Scientist: The target is a phasin family protein from Pseudomonadota.

Target sequence: MTEQPFDHLKDQFKDQTEKFLGPTRELNKLTLSKLEQLASMQLASLRDYTEMNMRQLRAATDISGPQDLQDFFAKQQDFLKTVGEKLAGDAQAMASIGREFAEEAQKIATKGMPNT

Starting minibinder: SAMERFAAAAQRVKELVANPEKMGKLSPDELFDVGNDLQDAYEDAVAEAEDDDDEEDAFVLAILAQKGPAVQQLTNFFRRLAAIKEEADA

This is the structural model for those sequences.
């Protein structure tokens, strides 16, 4: 009969372990998904950066210098628009990855709570 | 967060470089501030990523480092444009 309290303790320990391991496994999957996104962004960023630098170097061989404000801006407009779009998009994507991780991690942490 | 401020500063830069009429309405001081605000927000995002030792923050820091030259090019563009406009407005 003493094994029945011990068996009950084993069941409580197993239940507690499964409750902990379930959300932990989900958090690990979310973390790996975020790491994959960031690694993919890092590779794409390296490619885009290299292409933008090569375009800037080629354009620099043609620039003798700004002569007035509008001439200077016109020569740089397409390049700077491309750089600005890439920078803004990448920064937004990084911020969104952070927000999505925090939101999904909170949902995982609250999993198993009673319905309100 | 510093990353959200960086995204907002980058979005403002994107809008300005896409809209030369809007840039033309900015004073030299305002143009200088656009460039400095972008640079400062970038440096704050880097500093926030450096304060954490997690592997996720190492990837964030590596991606931010790859953006450094683009940030510098845009910052320098606004600084140079401010200087040109200050001379023209004199």
């Amino acid at each position: 009969m003493t094994e029945q309290p011990f068996d009950h303790l084993k069941d409580q320990f197993k239940d507690q372990t499964e409750k902990f391991l379930g959300p932990t496994r989900e958090l690990n999957k979310l973390t790996l998904s975020k790491l994959e996104q960031l690694a993919s962004m890092q590779l794409a960023s390296l490619r885009d950066y290299t292409e933008m630098n090569m375009r800037q170097l080629r354009a620099a061989t043609d620039i003798s210098g700004p002569q007035d404000l509008q001439d200077f801006f016109a020569k740089q407009q397409d390049f700077l628009k491309t750089v600005g779009e890439k920078l803004a998009g990448d920064a937004q994507a990084m911020a969104s990855i952070g927000r999505e991780f925090a939101e999904e991690a909170q949902k995982i942490a609250t999993k198993g709570m009673p319905n309100t | 967060s510093a990353m959200e401020r960086f995204a907002a500063a980058a979005q403002r830069v994107k809008e300005l470089v896409a809209n030369p009429e809007k840039m033309g309405k900015l004073s030299p001081d305002e143009l200088f501030d656009v460039g400095n605000d972008l640079q400062d927000a970038y440096e704050d995002a880097v500093a926030e990523a450096e304060d954490d030792d997690d592997e996720e923050d190492a990837f964030v820091l590596a991606i931010l480092a790859q953006k450094g030259p683009a940030v510098q090019q845009l910052t320098n563009f606004f600084r140079r444009l401010a200087a040109i406009k200050e001379e023209a407005d004199a």

All structures and binding outcomes here are computed, not measured.

What does A7F do, in the binder's first helix?

Colleague: It is predicted to bind far worse. A7 lies against the target's A91 and Q92, and with phenylalanine the complex cannot be modelled reliably. The helices probably sit too close for a ring.

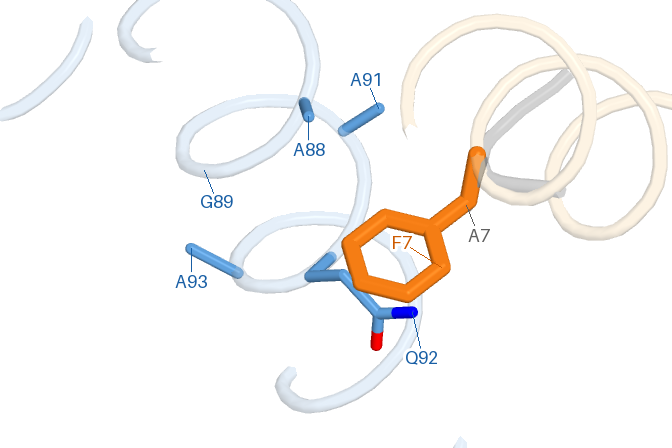
A7F overlaid on the parent's pose near target A88, A91 and Q92, with the old side chain gray, the new orange and target residues blue. Here and below, any dashes link polar atoms that lie close in one sampled model; only those that persist from model to model count as bonds in the text.

Scientist: And R80K, in helix 4?

Colleague: Predicted binding is unchanged. Arginine only grazes the target's F72, and lysine finds no lasting partner, so this position seems peripheral.

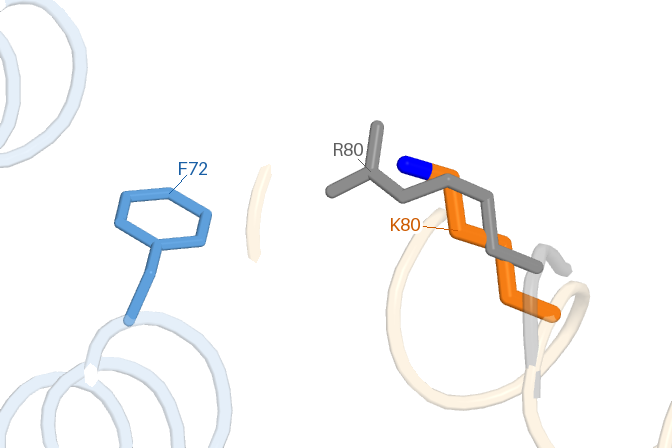
R80K beside target F72.

Scientist: What about E4R/A62L, in helices 1 and 4?

Colleague: The pair is predicted to be neutral. Binder position 4 trades a salt bridge with the target's R99 for an adjacent like charge, while leucine, like alanine, only brushes target Q42. The bridge may be worth little.

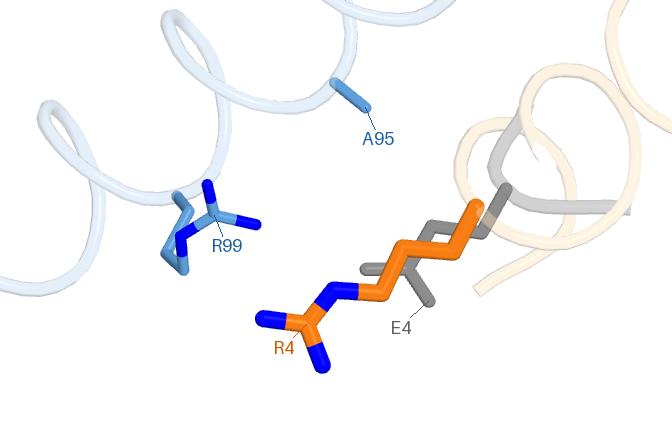
E4R with target A95 and R99.

Scientist: How does L64N fare, in helix 4?

Colleague: The modelled interface deteriorates. L64 rests against the target's M94, and asparagine leaves the binder's placement uncertain. A polar amide is presumably a poor partner for that greasy methionine.

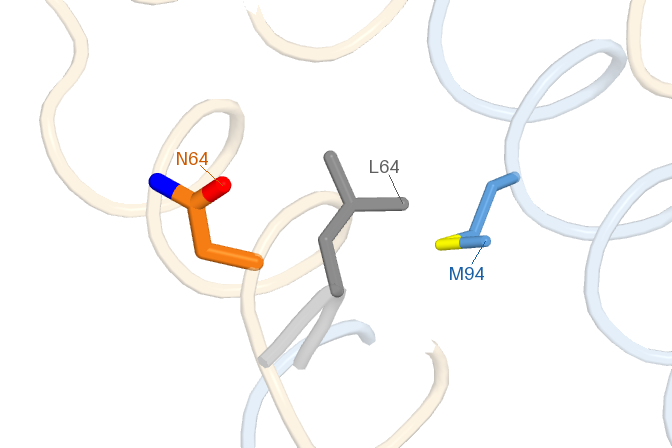
L64N beside target M94.

Scientist: And A7H/M23L, in helices 1 and 2?

Colleague: Predicted binding is sharply reduced, with no dependable arrangement of the chains. Binder M23 has no regular target contact, so I suspect histidine crowds the target's A91 and Q92, though the pair cannot establish that.

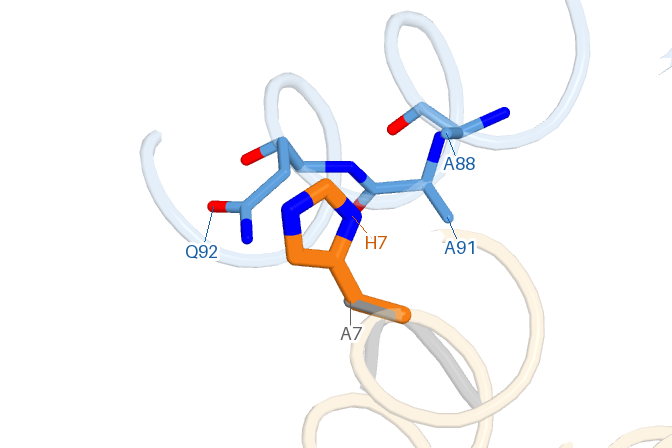
A7H overlaid on the parent's pose near target A88, A91 and Q92.

Scientist: What happens with E56F/V60M, both in helix 4?

Colleague: The modelled interface improves greatly, and this design becomes the parent. Where glutamate meets only the target's L35, phenylalanine nestles among K34, L38, I97, G98 and F101. Methionine keeps valine's contact with target L38 and also reaches M94. Together they probably bury a largely hydrophobic patch spanning two target helices, but their shares cannot be separated.

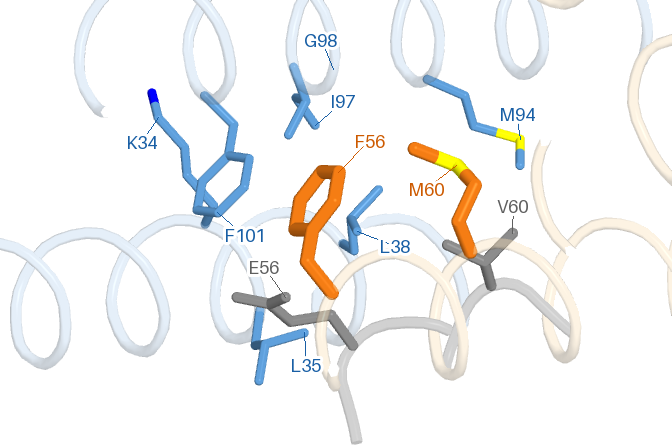
E56F/V60M with target K34, L35, L38, M94, I97, G98 and F101.

Scientist: What about A7H alone, on this parent?

Colleague: It is computed to be unfavorable. Histidine touches the target's A91 and Q92, where alanine now touches only A91. Despite the added contact, this fits the idea that the site has little room.

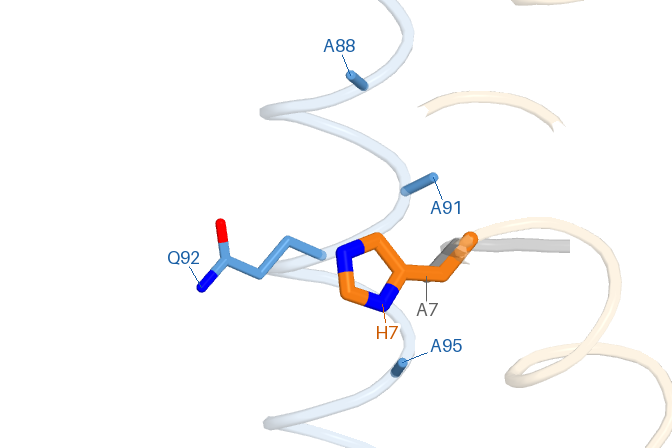
A7H with target A88, A91, Q92 and A95.

Scientist: And K67M, in helix 4?

Colleague: Predicted binding stays about level. Lysine hydrogen-bonds to the target's Q42 and forms a salt bridge with D90. Methionine loses both, stays against L87 and D90, and adds Y49 and M94. Nonpolar contact may offset the lost polar bonds.

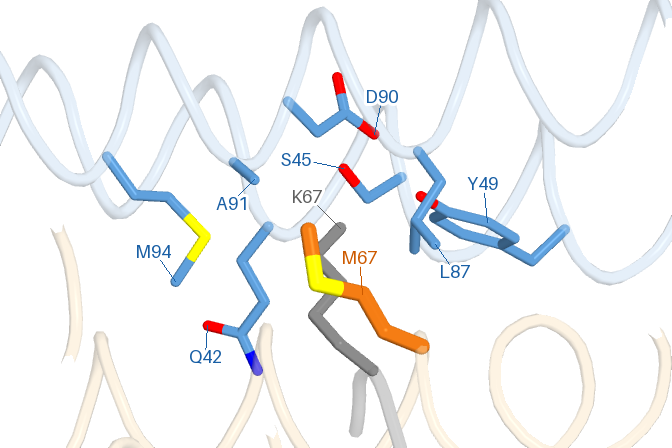
K67M with target Q42, Y49, L87, D90 and M94.

Scientist: What does I63N do, one turn earlier?

Colleague: It is predicted to bind better, and becomes the parent. Isoleucine leans on the target's L38, M41, Q42 and M94. Asparagine keeps the last two and hydrogen-bonds to the backbone of L38. Nearby, binder Q66 shifts its hydrogen bond to the backbone of target Q42, and binder E55 and F56 gain contact with target L35. A compact polar side chain may let the helix settle more comfortably.

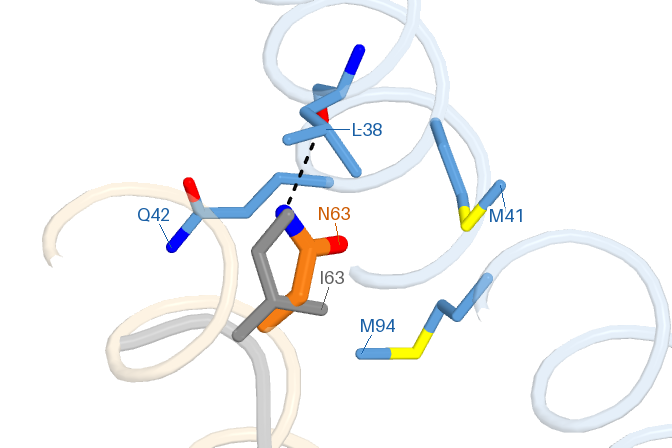
I63N with target L38, M41, Q42 and M94.

Scientist: How about A49L/F77Y, in helices 3 and 4?

Colleague: The design is predicted to bind about as well as the parent. Neither residue at binder position 49 engages the target consistently, and either ring at 77 lies against target L80, so the added hydroxyl seems tolerated.

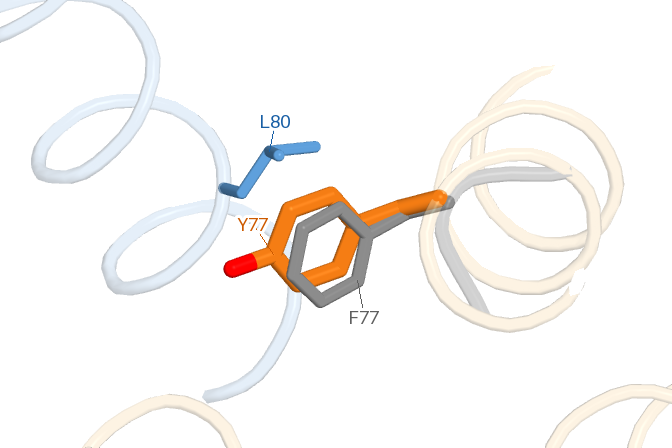
F77Y beside target L80.

Scientist: And N63H/L74F, both in helix 4?

Colleague: That pair is predicted to be deleterious. Histidine keeps the backbone hydrogen bond and adds packing against the target's L38 and M41. Phenylalanine adds target L80 to leucine's V83, G84 and L87. Binder F6, however, loses target L87. Either larger side chain could be disturbing the fit.

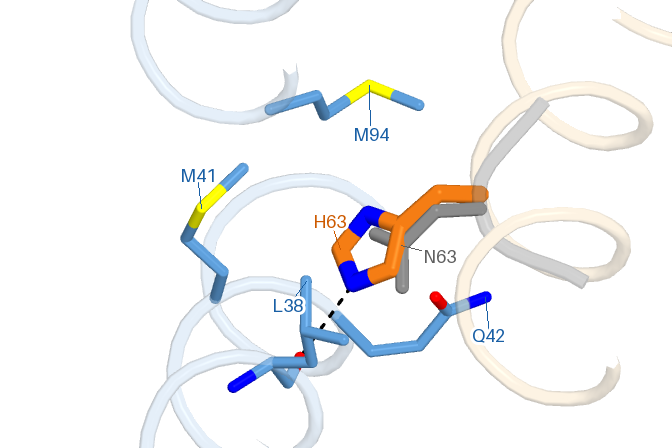
N63H with target L38, M41, Q42 and M94.

Scientist: What about A62S?

Colleague: It is computed to be neutral. Alanine only skims the target's Q42, whereas serine hydrogen-bonds to it through both side chain and backbone. At the interface's edge, such bonds may merely replace those to water.

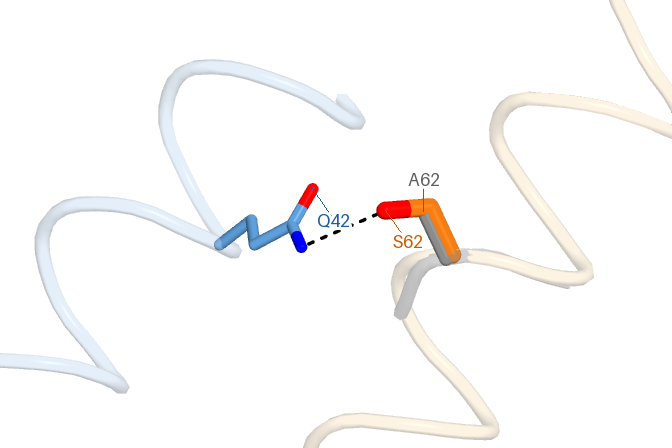
A62S beside target Q42.

Scientist: How does F56L fare?

Colleague: Predicted binding is essentially unchanged. Leucine keeps the target's K34, L35, L38 and F101 but loses I97 and G98, while binder M60 picks up I97. The patch apparently does not require an aromatic ring.

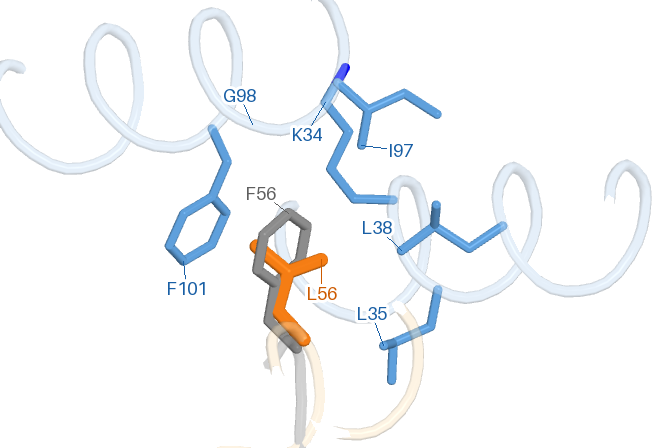
F56L with target K34, L35, L38, I97, G98 and F101.

Scientist: And F59E/A70G, both in helix 4?

Colleague: The modelled interface deteriorates. Glutamate meets the same target residues as phenylalanine, L35, L38 and A39, but puts a charge against a nonpolar surface. Glycine gives up alanine's contact with target Y49, only grazes V83, and may loosen the helix. Either could be responsible.

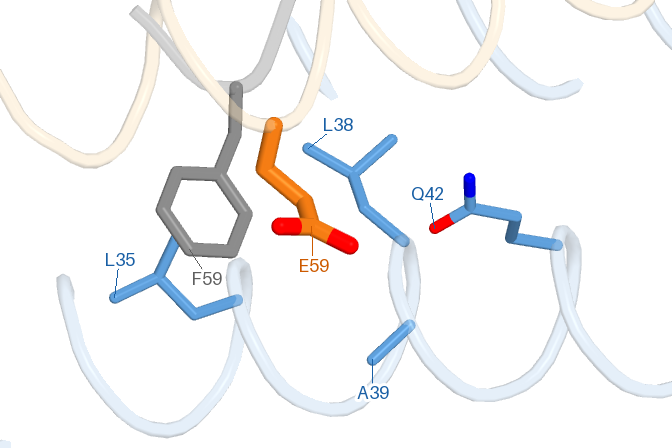
F59E with target L35, L38, A39 and Q42.

Scientist: What happens with N63H/Q66L?

Colleague: Predicted binding is reduced. Histidine again keeps the bond to the target's L38 backbone, and adds one to Q42. Leucine sits against target S45, L46 and Y49, but cannot make glutamine's bond to the Q42 backbone. Histidine is suspect, being common to both designs that alter N63, yet neither isolates it.

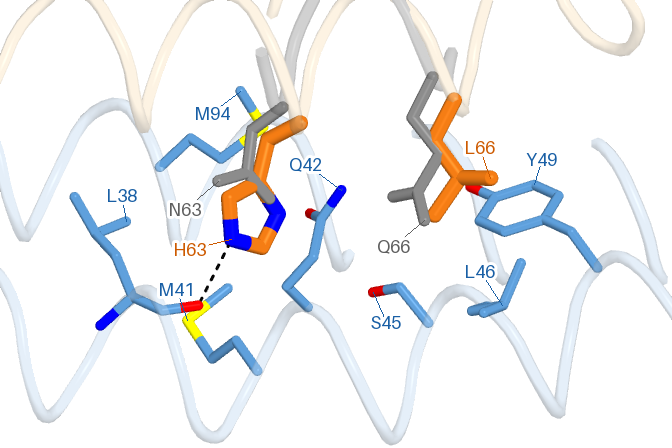
N63H/Q66L with target L38, M41, Q42, S45, L46, Y49 and M94.

Scientist: What about E4N?

Colleague: The change is predicted to be neutral. A hydrogen bond replaces the salt bridge to the target's R99. As with arginine earlier, the charge at binder position 4 seems to matter little.

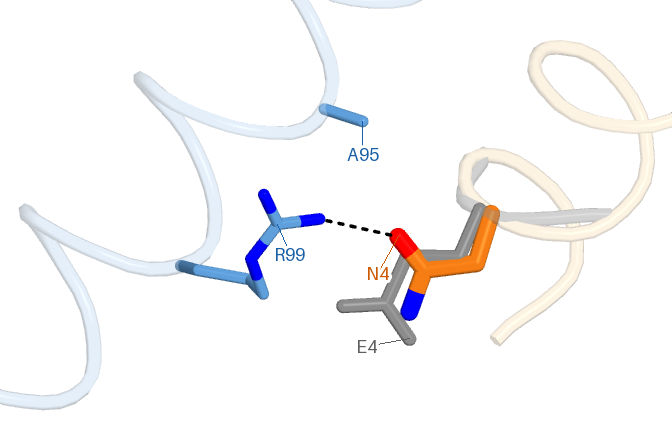
E4N with target A95 and R99.

Scientist: And F56W?

Colleague: It is predicted to bind worse. Tryptophan meets the same target residues as phenylalanine, while binder E55 loses target L35. The contacts explain little, though the larger ring may exceed the available room.

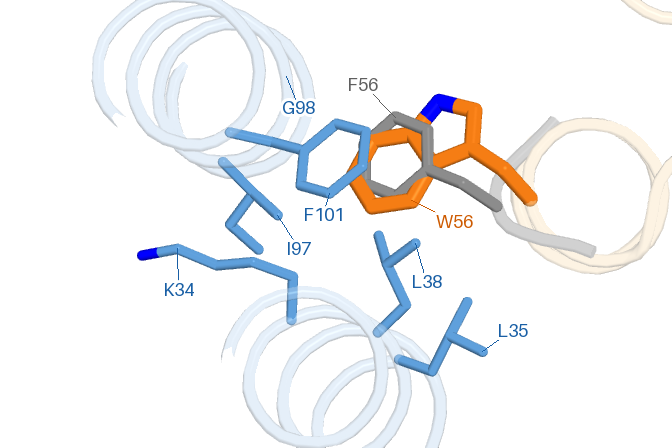
F56W with target K34, L35, L38, I97, G98 and F101.

Scientist: Which design is best overall?

Colleague: The one carrying E56F/V60M/I63N. It is predicted to bind far better than the start, and its interface is modelled with confidence.

Final sequence: SAMERFAAAAQRVKELVANPEKMGKLSPDELFDVGNDLQDAYEDAVAEAEDDDDEFDAFMLANLAQKGPAVQQLTNFFRRLAAIKEEADA

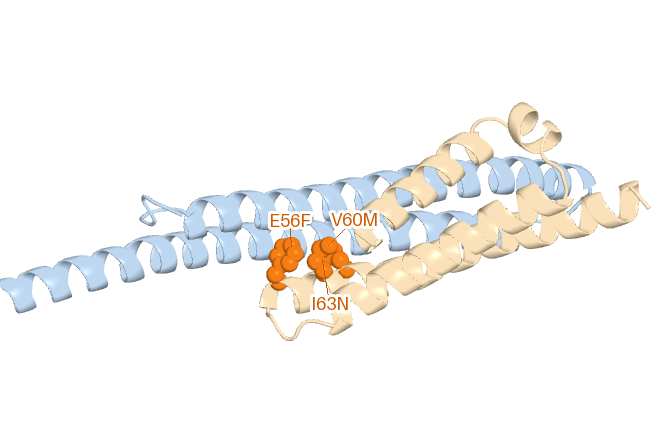
The final complex, with the target pale blue, the binder pale orange and side chains that differ from the start as orange spheres.

Scientist: So what does this target want from a binder?

Colleague: The predictions favor hydrophobic side chains from binder helix 4 over the target's L35, L38, M94, I97 and F101. That means phenylalanine or leucine at 56, introduced as phenylalanine together with methionine at 60, and keeping L64 and probably F59. At 63 they favor asparagine, which bonds to the target's backbone. Further along, binder 67, V71 and L74 cover target L87, with lysine or methionine serving at 67. Helix 1 needs a small residue, alanine, at 7, facing target A91.

They disfavor rings at 7, tryptophan at 56 and asparagine at 64. Histidine at 63, glutamate at 59, leucine at 66, glycine at 70 and phenylalanine at 74 are also doubtful, though each appears only in paired changes. The changes at binder positions 4, 62 and 80 make little predicted difference, and extra contacts alone are no guarantee of a better fit.